# Reshaping a nanobody against a DUF3224 protein

The surface this nanobody covered on its target, a DUF3224 domain-containing protein from Pseudoalteromonas, consisted mostly of beta strands bearing aromatic, aliphatic and charged side chains, along with some largely polar loops. All structures and changes in binding described here came from a computational model, and none was measured.

Target: MSKFTIESWQENDVMKGKNTQASLRSAVIKKHYVGVLQGTSVTHYSLYYLPNGSATFTGIEVFTGQYQASEGSISLLHEGLFEHGEAKGALTVIEGSGTEQLKTISGTAHFCAGEQKEHELHTHFSL

Starting nanobody: QVQLQESGGGLVQPGGSLRLSCAASGTTSNLAWMGWYRQAPGKERELVASIFGERGISYAESVEGRFTISRDNVKNTLYLQMNSLKPEDTAMYYCRDFISGSWGQGTQVTVSS

Modelled complex:
């Protein structure tokens, strides 16, 4: 398990929505991880906001640092949802994307964060 | 460090309106994930409204339709517009930055006739 903090969050319009229409935006998000993952990441999301205030997001995160003391980078595909005050995501390691000691990395991860939940990433990775 | 300062609370009659402000300073993430909580006497602190990214919004069922959360990134300020106030809305209201985990000091809202 790893805890993370979000160091920055920058969004831009891709397709502006009006008050009653969905909108599509992009975001660049920087994170810091401590725990099983130790390091930093940059994520690029597509964010699709519905008029009711919920959001669906997908993107790619590139983590750089250590996984269980093995050094390298890991690229992760994200599928996520924000609703009812909570953000949750399912993540898949992009096979073949690992570097250095992590070049064989594979597996999945997930997070749920919000009202009463910590910013925790639960990893199920294999080397 | 993120520092948060609430203002705009006060005494108001039932049916009235108030607008709370939360001014943020320090290192921020453009107020990308913020919320308003409240704590009534003898009760647990509860989430009232939250904003996620530019357009993600969630409200507690008890305030939906009456309260509106918003943000001004130029002024680095989070807002809570509270309309049709009821005595049960009486509480200390707190601003929270979910990204840093920081809390404000709170502003009192009292709804009584």
């Amino acid at each position: 398990m790893s805890k993370f903090t979000i160091e920055s969050w920058q969004e831009n319009d891709v397709m502006k929505g009006k008050n009653t229409q969905a909108s599509l935006r992009s975001a660049v998000i920087k994170k810091h991880y401590v725990g099983v993952l130790q390091g930093t990441s940059v994520t690029h999301y597509s964010l699709y906001y519905l008029p009711n205030g919920s959001a669906t997001f997908t993107g790619i995160e590139v983590f750089t640092g250590q996984y269980q003391a093995s050094e390298g980078s890991i690229s992760l595909l994200h599928e996520g949802l924000f609703e009812h005050g909570e953000a949750k995501g399912a993540l898949t390691v992009i096979e073949g994307s690992g570097t250095e000691q992590l070049k064989t990395i594979s597996g999945t991860a997930h997070f749920c964060a919000g009202e009463q939940k910590e910013h925790e990433l639960h990893t199920h990775f294999s080397l | 460090q993120v520092q948060l300062q609430e203002s705009g609370g006060g005494l108001v009659q039932p049916g009235g309106s108030l607008r709370l402000s939360c001014a943020a300073s320090g290192t921020t993430s453009n107020l990308a994930w913020m919320g308003w909580y409240r704590q009534a006497p003898g009760k647990e602190r509860e989430l009232v409204a939250s904003i996620f990214g530019e357009r993600g919004i969630s409200y507690a069922e008890s305030v939906e339709g009456r309260f509106t959360i918003s943000r001004d990134n130029v002024k680095n300020t989070l807002y809570l517009q509270m309309n049709s106030l009821k005595p049960e809305d009486t509480a200390m209201y707190y601003c929270r930055d979910f990204i840093s985990g920081s809390w404000g000091q709170g502003t009192q809202v009292t709804v009584s006739s």

Residues were numbered sequentially along each chain, without an antibody numbering scheme.

At the start, binder N30, A32 and F52 gathered around target W9, with F52 also reaching target F82 and A87. Binder W33 lay against target A87, A113, G114 and H119, while I99 in CDR3 touched target I6. Each mutant was built on the best design so far.

## Mutant 1

Replacing R with I at position 55 seemed to diminish predicted affinity. This CDR2 arginine had rested on target Y49, near the like charge of target R25. Removing that repulsion might have helped, but the mutant could not be placed reliably, leaving the loss unexplained.

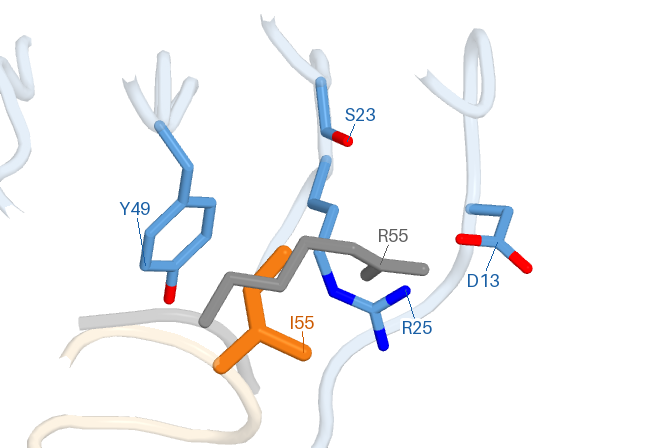
R to I at position 55, with the old side chain gray, the new one orange, and target D13, S23, R25 and Y49 blue. Each close-up shows one of several predicted models, with close polar atoms joined by dashes; the text counts only contacts that most of the models share.

## Mutant 2

The variant with N to G at position 30, G to R at 53 and G to S at 56 lost predicted affinity. Binder N30 had hydrogen-bonded to the backbone of target W9, and both original glycines had grazed target Y49. No dependable binding geometry emerged, and no single replacement could be blamed.

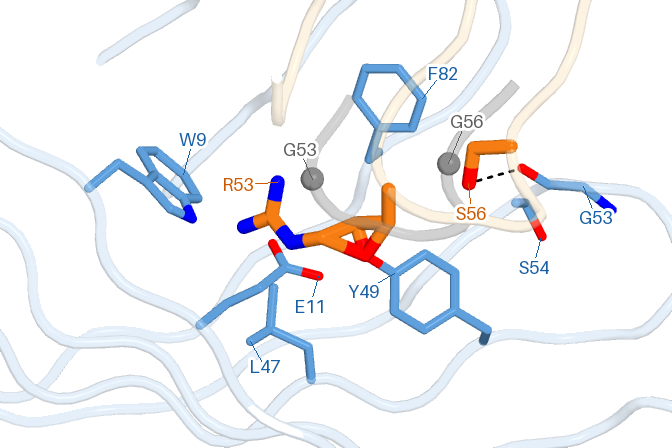
G to R at position 53 and G to S at 56, with target W9, E11, Y49 and F82.

## Mutant 3

With F to V at position 52, R to W at 55 and S to T at 58, the complex was predicted to bind less tightly than the starting one. Binder F52 and S58 had both leaned on target F82. Valine may have been too short to stand in for the phenyl ring, though the mutant's placement was uncertain.

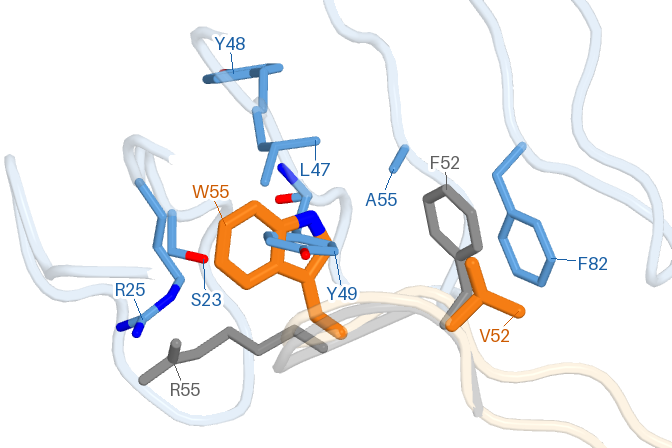
R to W at position 55 and F to V at 52, overlaid on the earlier pose near target R25, Y49 and F82.

## Mutant 4

With G to M at position 53 in place, the target was predicted to be engaged far better than by the starting design. Glycine had only skimmed target W9, E11 and Y49, whereas methionine settled against target W9 and I29, probably filling a vacant hydrophobic space. Neighbouring contacts shifted, with binder N30 now resting on target W9 and binder F52 leaving it. This became the best design so far.

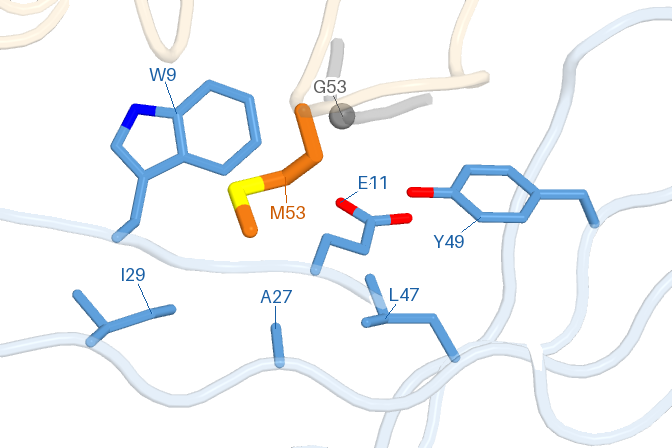
G to M at position 53, among target W9, A27, I29 and L47.

## Mutant 5

Relative to mutant 4, E to M at position 54 did not appreciably alter the predicted association. Both residues lay against target W9 and E11 and hydrogen-bonded to E11 through their backbone, which suggested that the charge mattered little. The replacement was not kept.

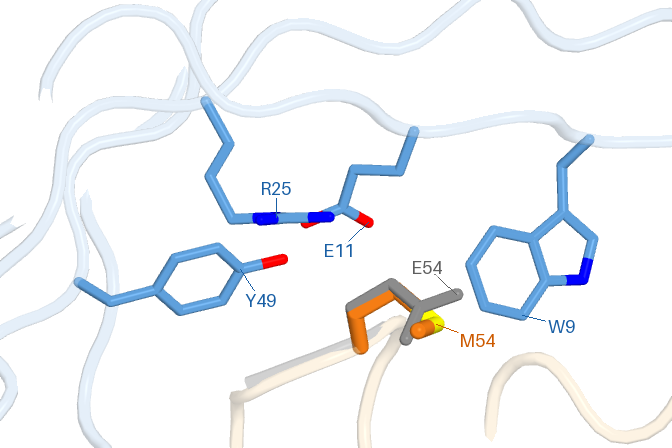
E to M at position 54, beside target W9, E11, R25 and Y49.

## Mutant 6

As a result of G to S at position 56, R to L at 96 and S to A at 100, much predicted affinity was lost. Binder G56 and S100 had made only glancing contacts, but R96 had hydrogen-bonded to the backbone of target G114, E115 and K117. Leucine's side chain offered no such bonds, a plausible cause that the poorly defined complex could not confirm.

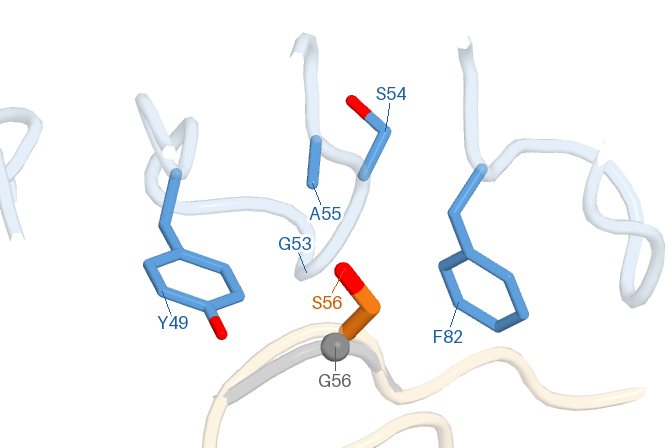
G to S at position 56, overlaid on the earlier pose near target Y49, G53 and F82.

## Mutant 7

Together, S to D at position 29, W to F at 33 and E to M at 54 seemed to enhance predicted affinity. The smaller ring of binder F33 kept target E86, A87 and A113, gave up H119, and reached F82 and G114. Binder D29 just brushed target I6, and the backbone of binder M54 added a hydrogen bond to target Y49.

Since M54 alone had been neutral, the gain probably involved one or both of the other replacements. All three were carried forward.

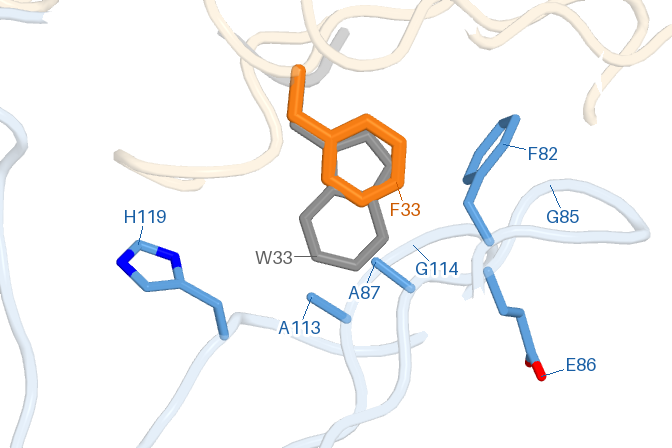
W to F at position 33, with target F82, A87, A113, G114 and H119.

## Mutant 8

The variant carrying T to V at position 28, A to V at 32 and M to E at 53 lost a great deal of predicted affinity. Binder A32 and M53 had both pressed against target W9. No reliable arrangement was found, but burying a carboxylate beside target W9, I29 and L47 would probably have been costly.

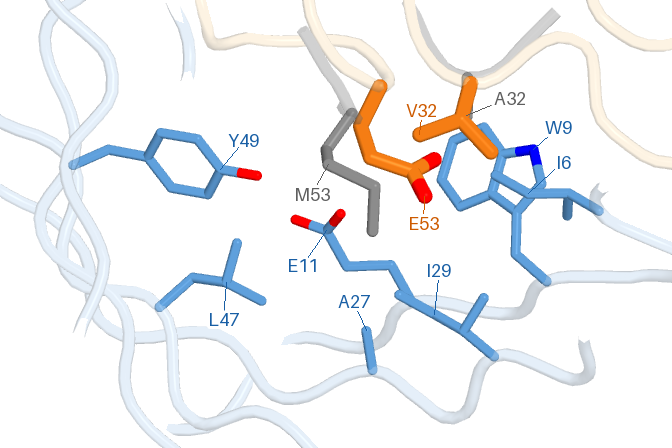
M to E at position 53 and A to V at 32, overlaid on the earlier pose near target W9, I29 and L47.

## Mutant 9

With N to G at position 30, I to T at 57 and I to Y at 99, the complex was predicted to bind more tightly than that of mutant 7. Binder Y99 kept isoleucine's contacts with target F4 and I6 and extended to A113 and H119, its ring spanning both patches. Binder T57 preserved a main-chain hydrogen bond with target G53, while G30 gave up hydrogen bonds to target E7 and W9.

In the binder's framework, Y37 gained a hydrogen bond to target E115, and N73 met target W9. Tyrosine's reach was an attractive explanation, but it was not isolated. This became the best design so far.

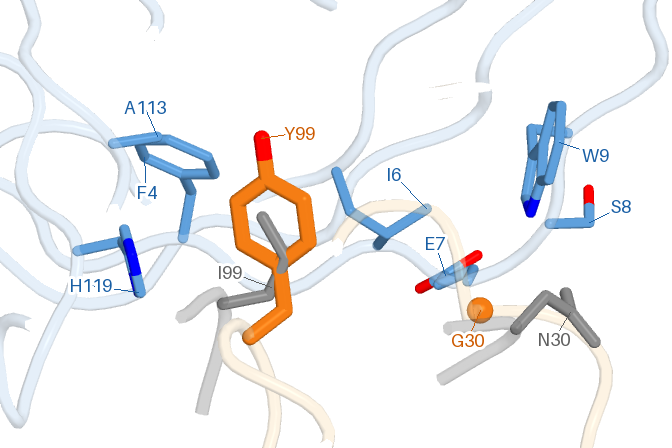
I to Y at position 99 and N to G at 30, with target F4, I6, W9, A113 and H119.

## Mutant 10

With F to Y at position 33 in place, modelled engagement was worse than for mutant 9. The ring kept its contacts with target F82, A113 and G114 and even added a hydrogen bond to the backbone of target G85. Perhaps stripping water from the hydroxyl cost more than that bond repaid.

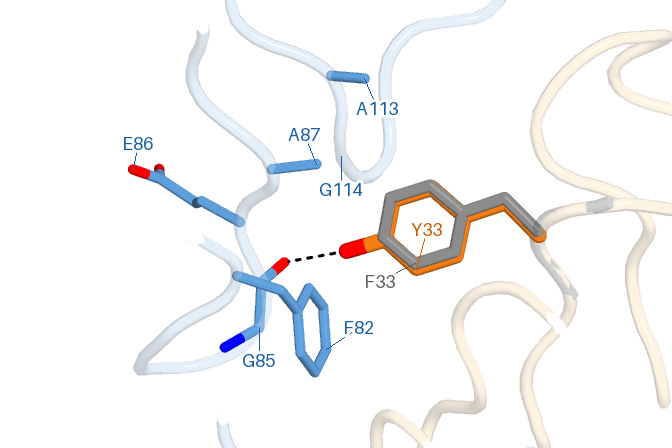
F to Y at position 33, beside target F82, G85, A113 and G114.

## Mutant 11

Relative to the best design so far, F to L at positions 33 and 52 with M to L at 53 greatly weakened the predicted association. Both phenylalanines had flanked target F82, and the methionine had covered target W9 and I29. The mutant had no convincing docked position. Hydrophobicity alone was apparently insufficient, with shape mattering somewhere among these sites.

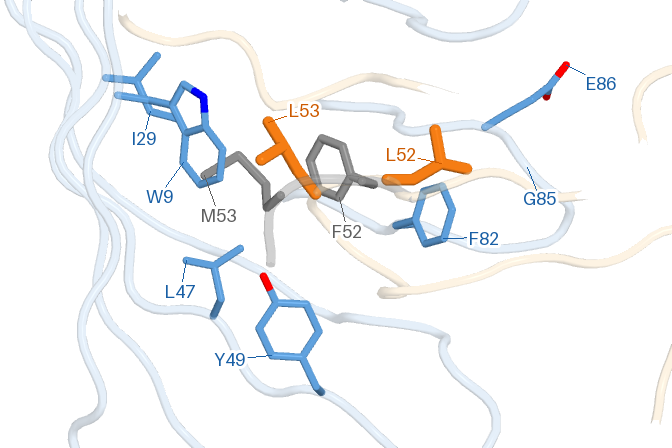
M to L at position 53 and F to L at 52, overlaid on the earlier pose near target W9, I29 and F82.

## Mutant 12

As a result of D to S at position 29, R to K at 96 and Y to D at 99, predicted affinity was lost. Binder K96 lacked arginine's hydrogen bond to the backbone of target E115, and position 29 switched its bond from target W9 to E7. Binder D99 hydrogen-bonded to target H119 and the I6 backbone but left F4 and A113. The new polar contacts apparently could not offset the losses.

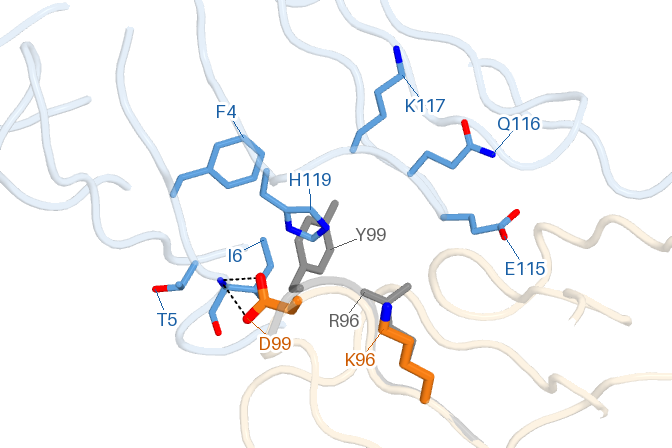
Y to D at position 99 and R to K at 96, with target F4, I6, E115 and H119.

## Mutant 13

M to W at position 53 seemed to diminish predicted affinity sharply. Tryptophan retained target W9 and I29 and also reached Y45 and L47, while binder Y99 slipped off target A113. Despite touching more of the target, the rigid indole was probably too bulky for the space that methionine had fitted.

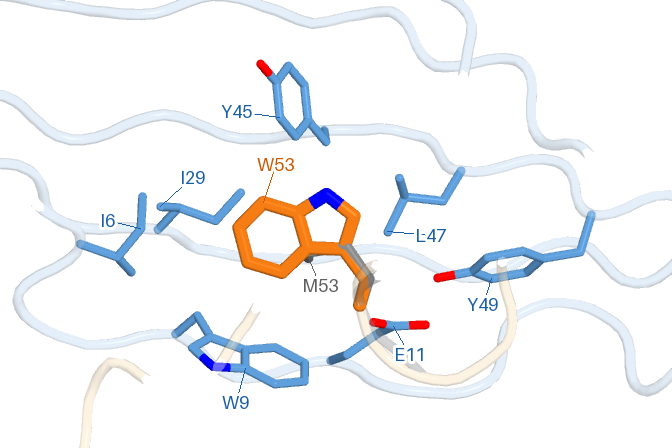
M to W at position 53, among target W9, I29, Y45 and L47.

## Mutant 14

The variant with D to L at position 29, S to F at 50 and M to D at 53 lost much of its predicted affinity. How it sat on the target was unresolved. Aspartate put a charge where methionine had met target W9 and I29, and phenylalanine may have crowded target F82 and G85, which binder S50 had only grazed.

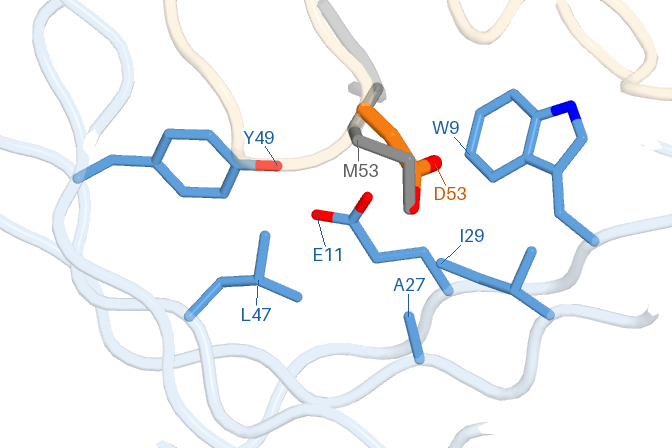
M to D at position 53, overlaid on the earlier pose near target W9, E11 and I29.

## Mutant 15

With R to N at position 55, the complex was predicted to bind about as tightly as that of mutant 9. Arginine had formed a salt bridge with target D13 and a hydrogen bond to S23, but also sat near the target's positive K16 and R25. Asparagine kept only the contact with target Y49, so the lost attraction and repulsion may have cancelled. R55 was retained.

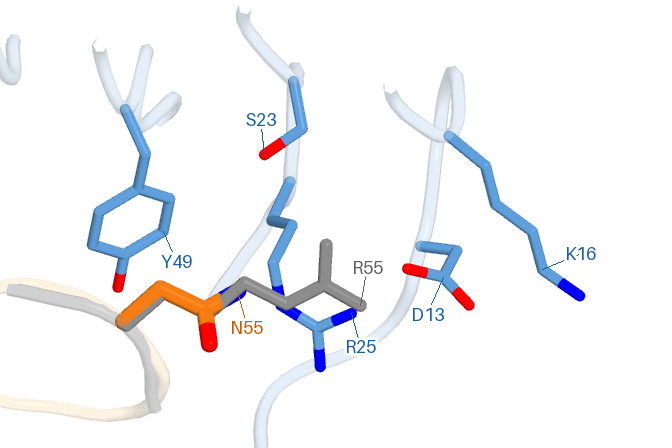
R to N at position 55, with target D13, K16, S23, R25 and Y49.

## Mutant 16

With G to R at position 56, S to N at 58 and Y to G at 99 in place, modelled engagement was far worse than for the best design so far. Glycine removed the ring spanning target F4, I6, A113 and H119, and arginine added bulk near target Y49 and F82. Either could have hurt, but there was no trustworthy structure to check.

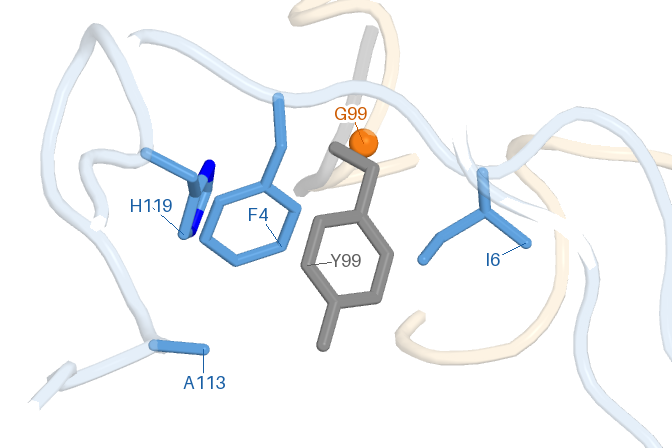
Y to G at position 99, overlaid on the earlier pose near target F4, I6, A113 and H119.

## Mutant 17

Relative to mutant 9, D to S at position 29, F to W at 33 and S to T at 58 greatly weakened the predicted association. Tryptophan spread onto target E86, A87 and H119, but binder F98 lost target G114, Y99 lost target A113, and Y37 lost its hydrogen bond to target E115. The larger ring may have displaced its neighbours, although the other replacements also gave up hydrogen bonds to the backbone of target W9 and G85.

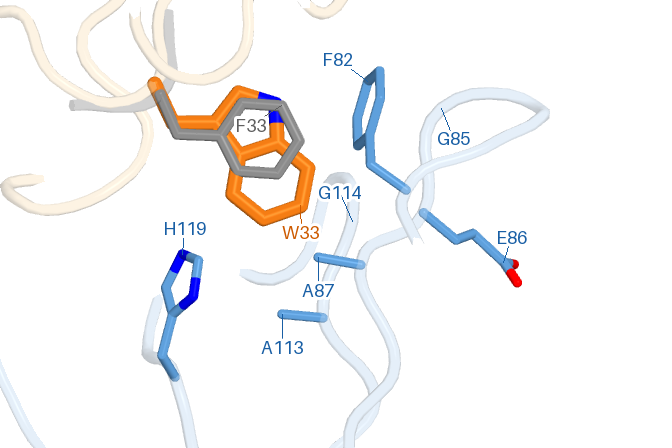
F to W at position 33, with target F82, E86, A113, G114 and H119.

## Mutant 18

As a result of F to V at position 33, S to H at 58 and Y to I at 99, predicted affinity fell. Binder V33 made no lasting contact, H58 traded the hydrogen bond to target G85 for packing, and I99 fell short of target A113. Binder Y37 also let go of target E115. Uncovering the patch around target A113 probably contributed.

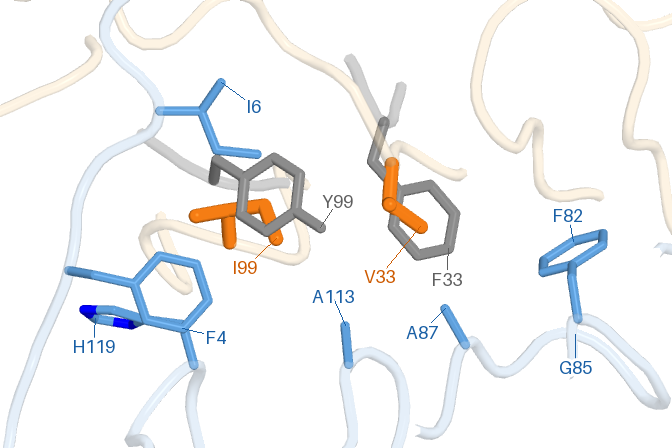
Y to I at position 99 and F to V at 33, with target F4, I6, F82, A113 and H119.

## What this target wants from a binder

The best design overall was mutant 9, predicted to bind far better than the start and with a confidently modelled interface. It carried D29, G30, F33, M53, M54, T57 and Y99.

Final nanobody: QVQLQESGGGLVQPGGSLRLSCAASGTTDGLAFMGWYRQAPGKERELVASIFMMRGTSYAESVEGRFTISRDNVKNTLYLQMNSLKPEDTAMYYCRDFYSGSWGQGTQVTVSS

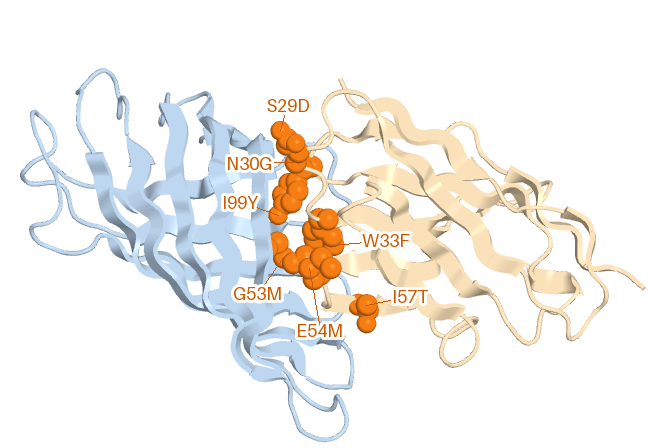
The whole final complex, with the target pale blue, the binder pale orange, and side chains that differ from the start as orange spheres.

The predictions most clearly favored a flexible, medium-sized hydrophobic side chain at binder position 53, where methionine met target W9 and I29 and far outperformed both glycine and tryptophan. At position 33 they favored phenylalanine over tyrosine against target F82, A113 and G114. Combined replacements gave less direct support for binder F52 beside target F82, and for Y99 across target F4, I6, A113 and H119.

Around this core, the favored design hydrogen-bonded to the target's backbone through binder D29, T57, S58 and R96. Position 54 accepted glutamate or methionine. Position 55 tolerated asparagine but, in an earlier background, not isoleucine, hinting at a preference for polar residues.

The predictions argued against excess bulk at binder position 53 and a hydroxyl on the ring at 33. Charge at 53, aliphatic substitutes for the phenylalanines, and replacement of G56 or R96 also looked worth avoiding, although each was tested only alongside other changes.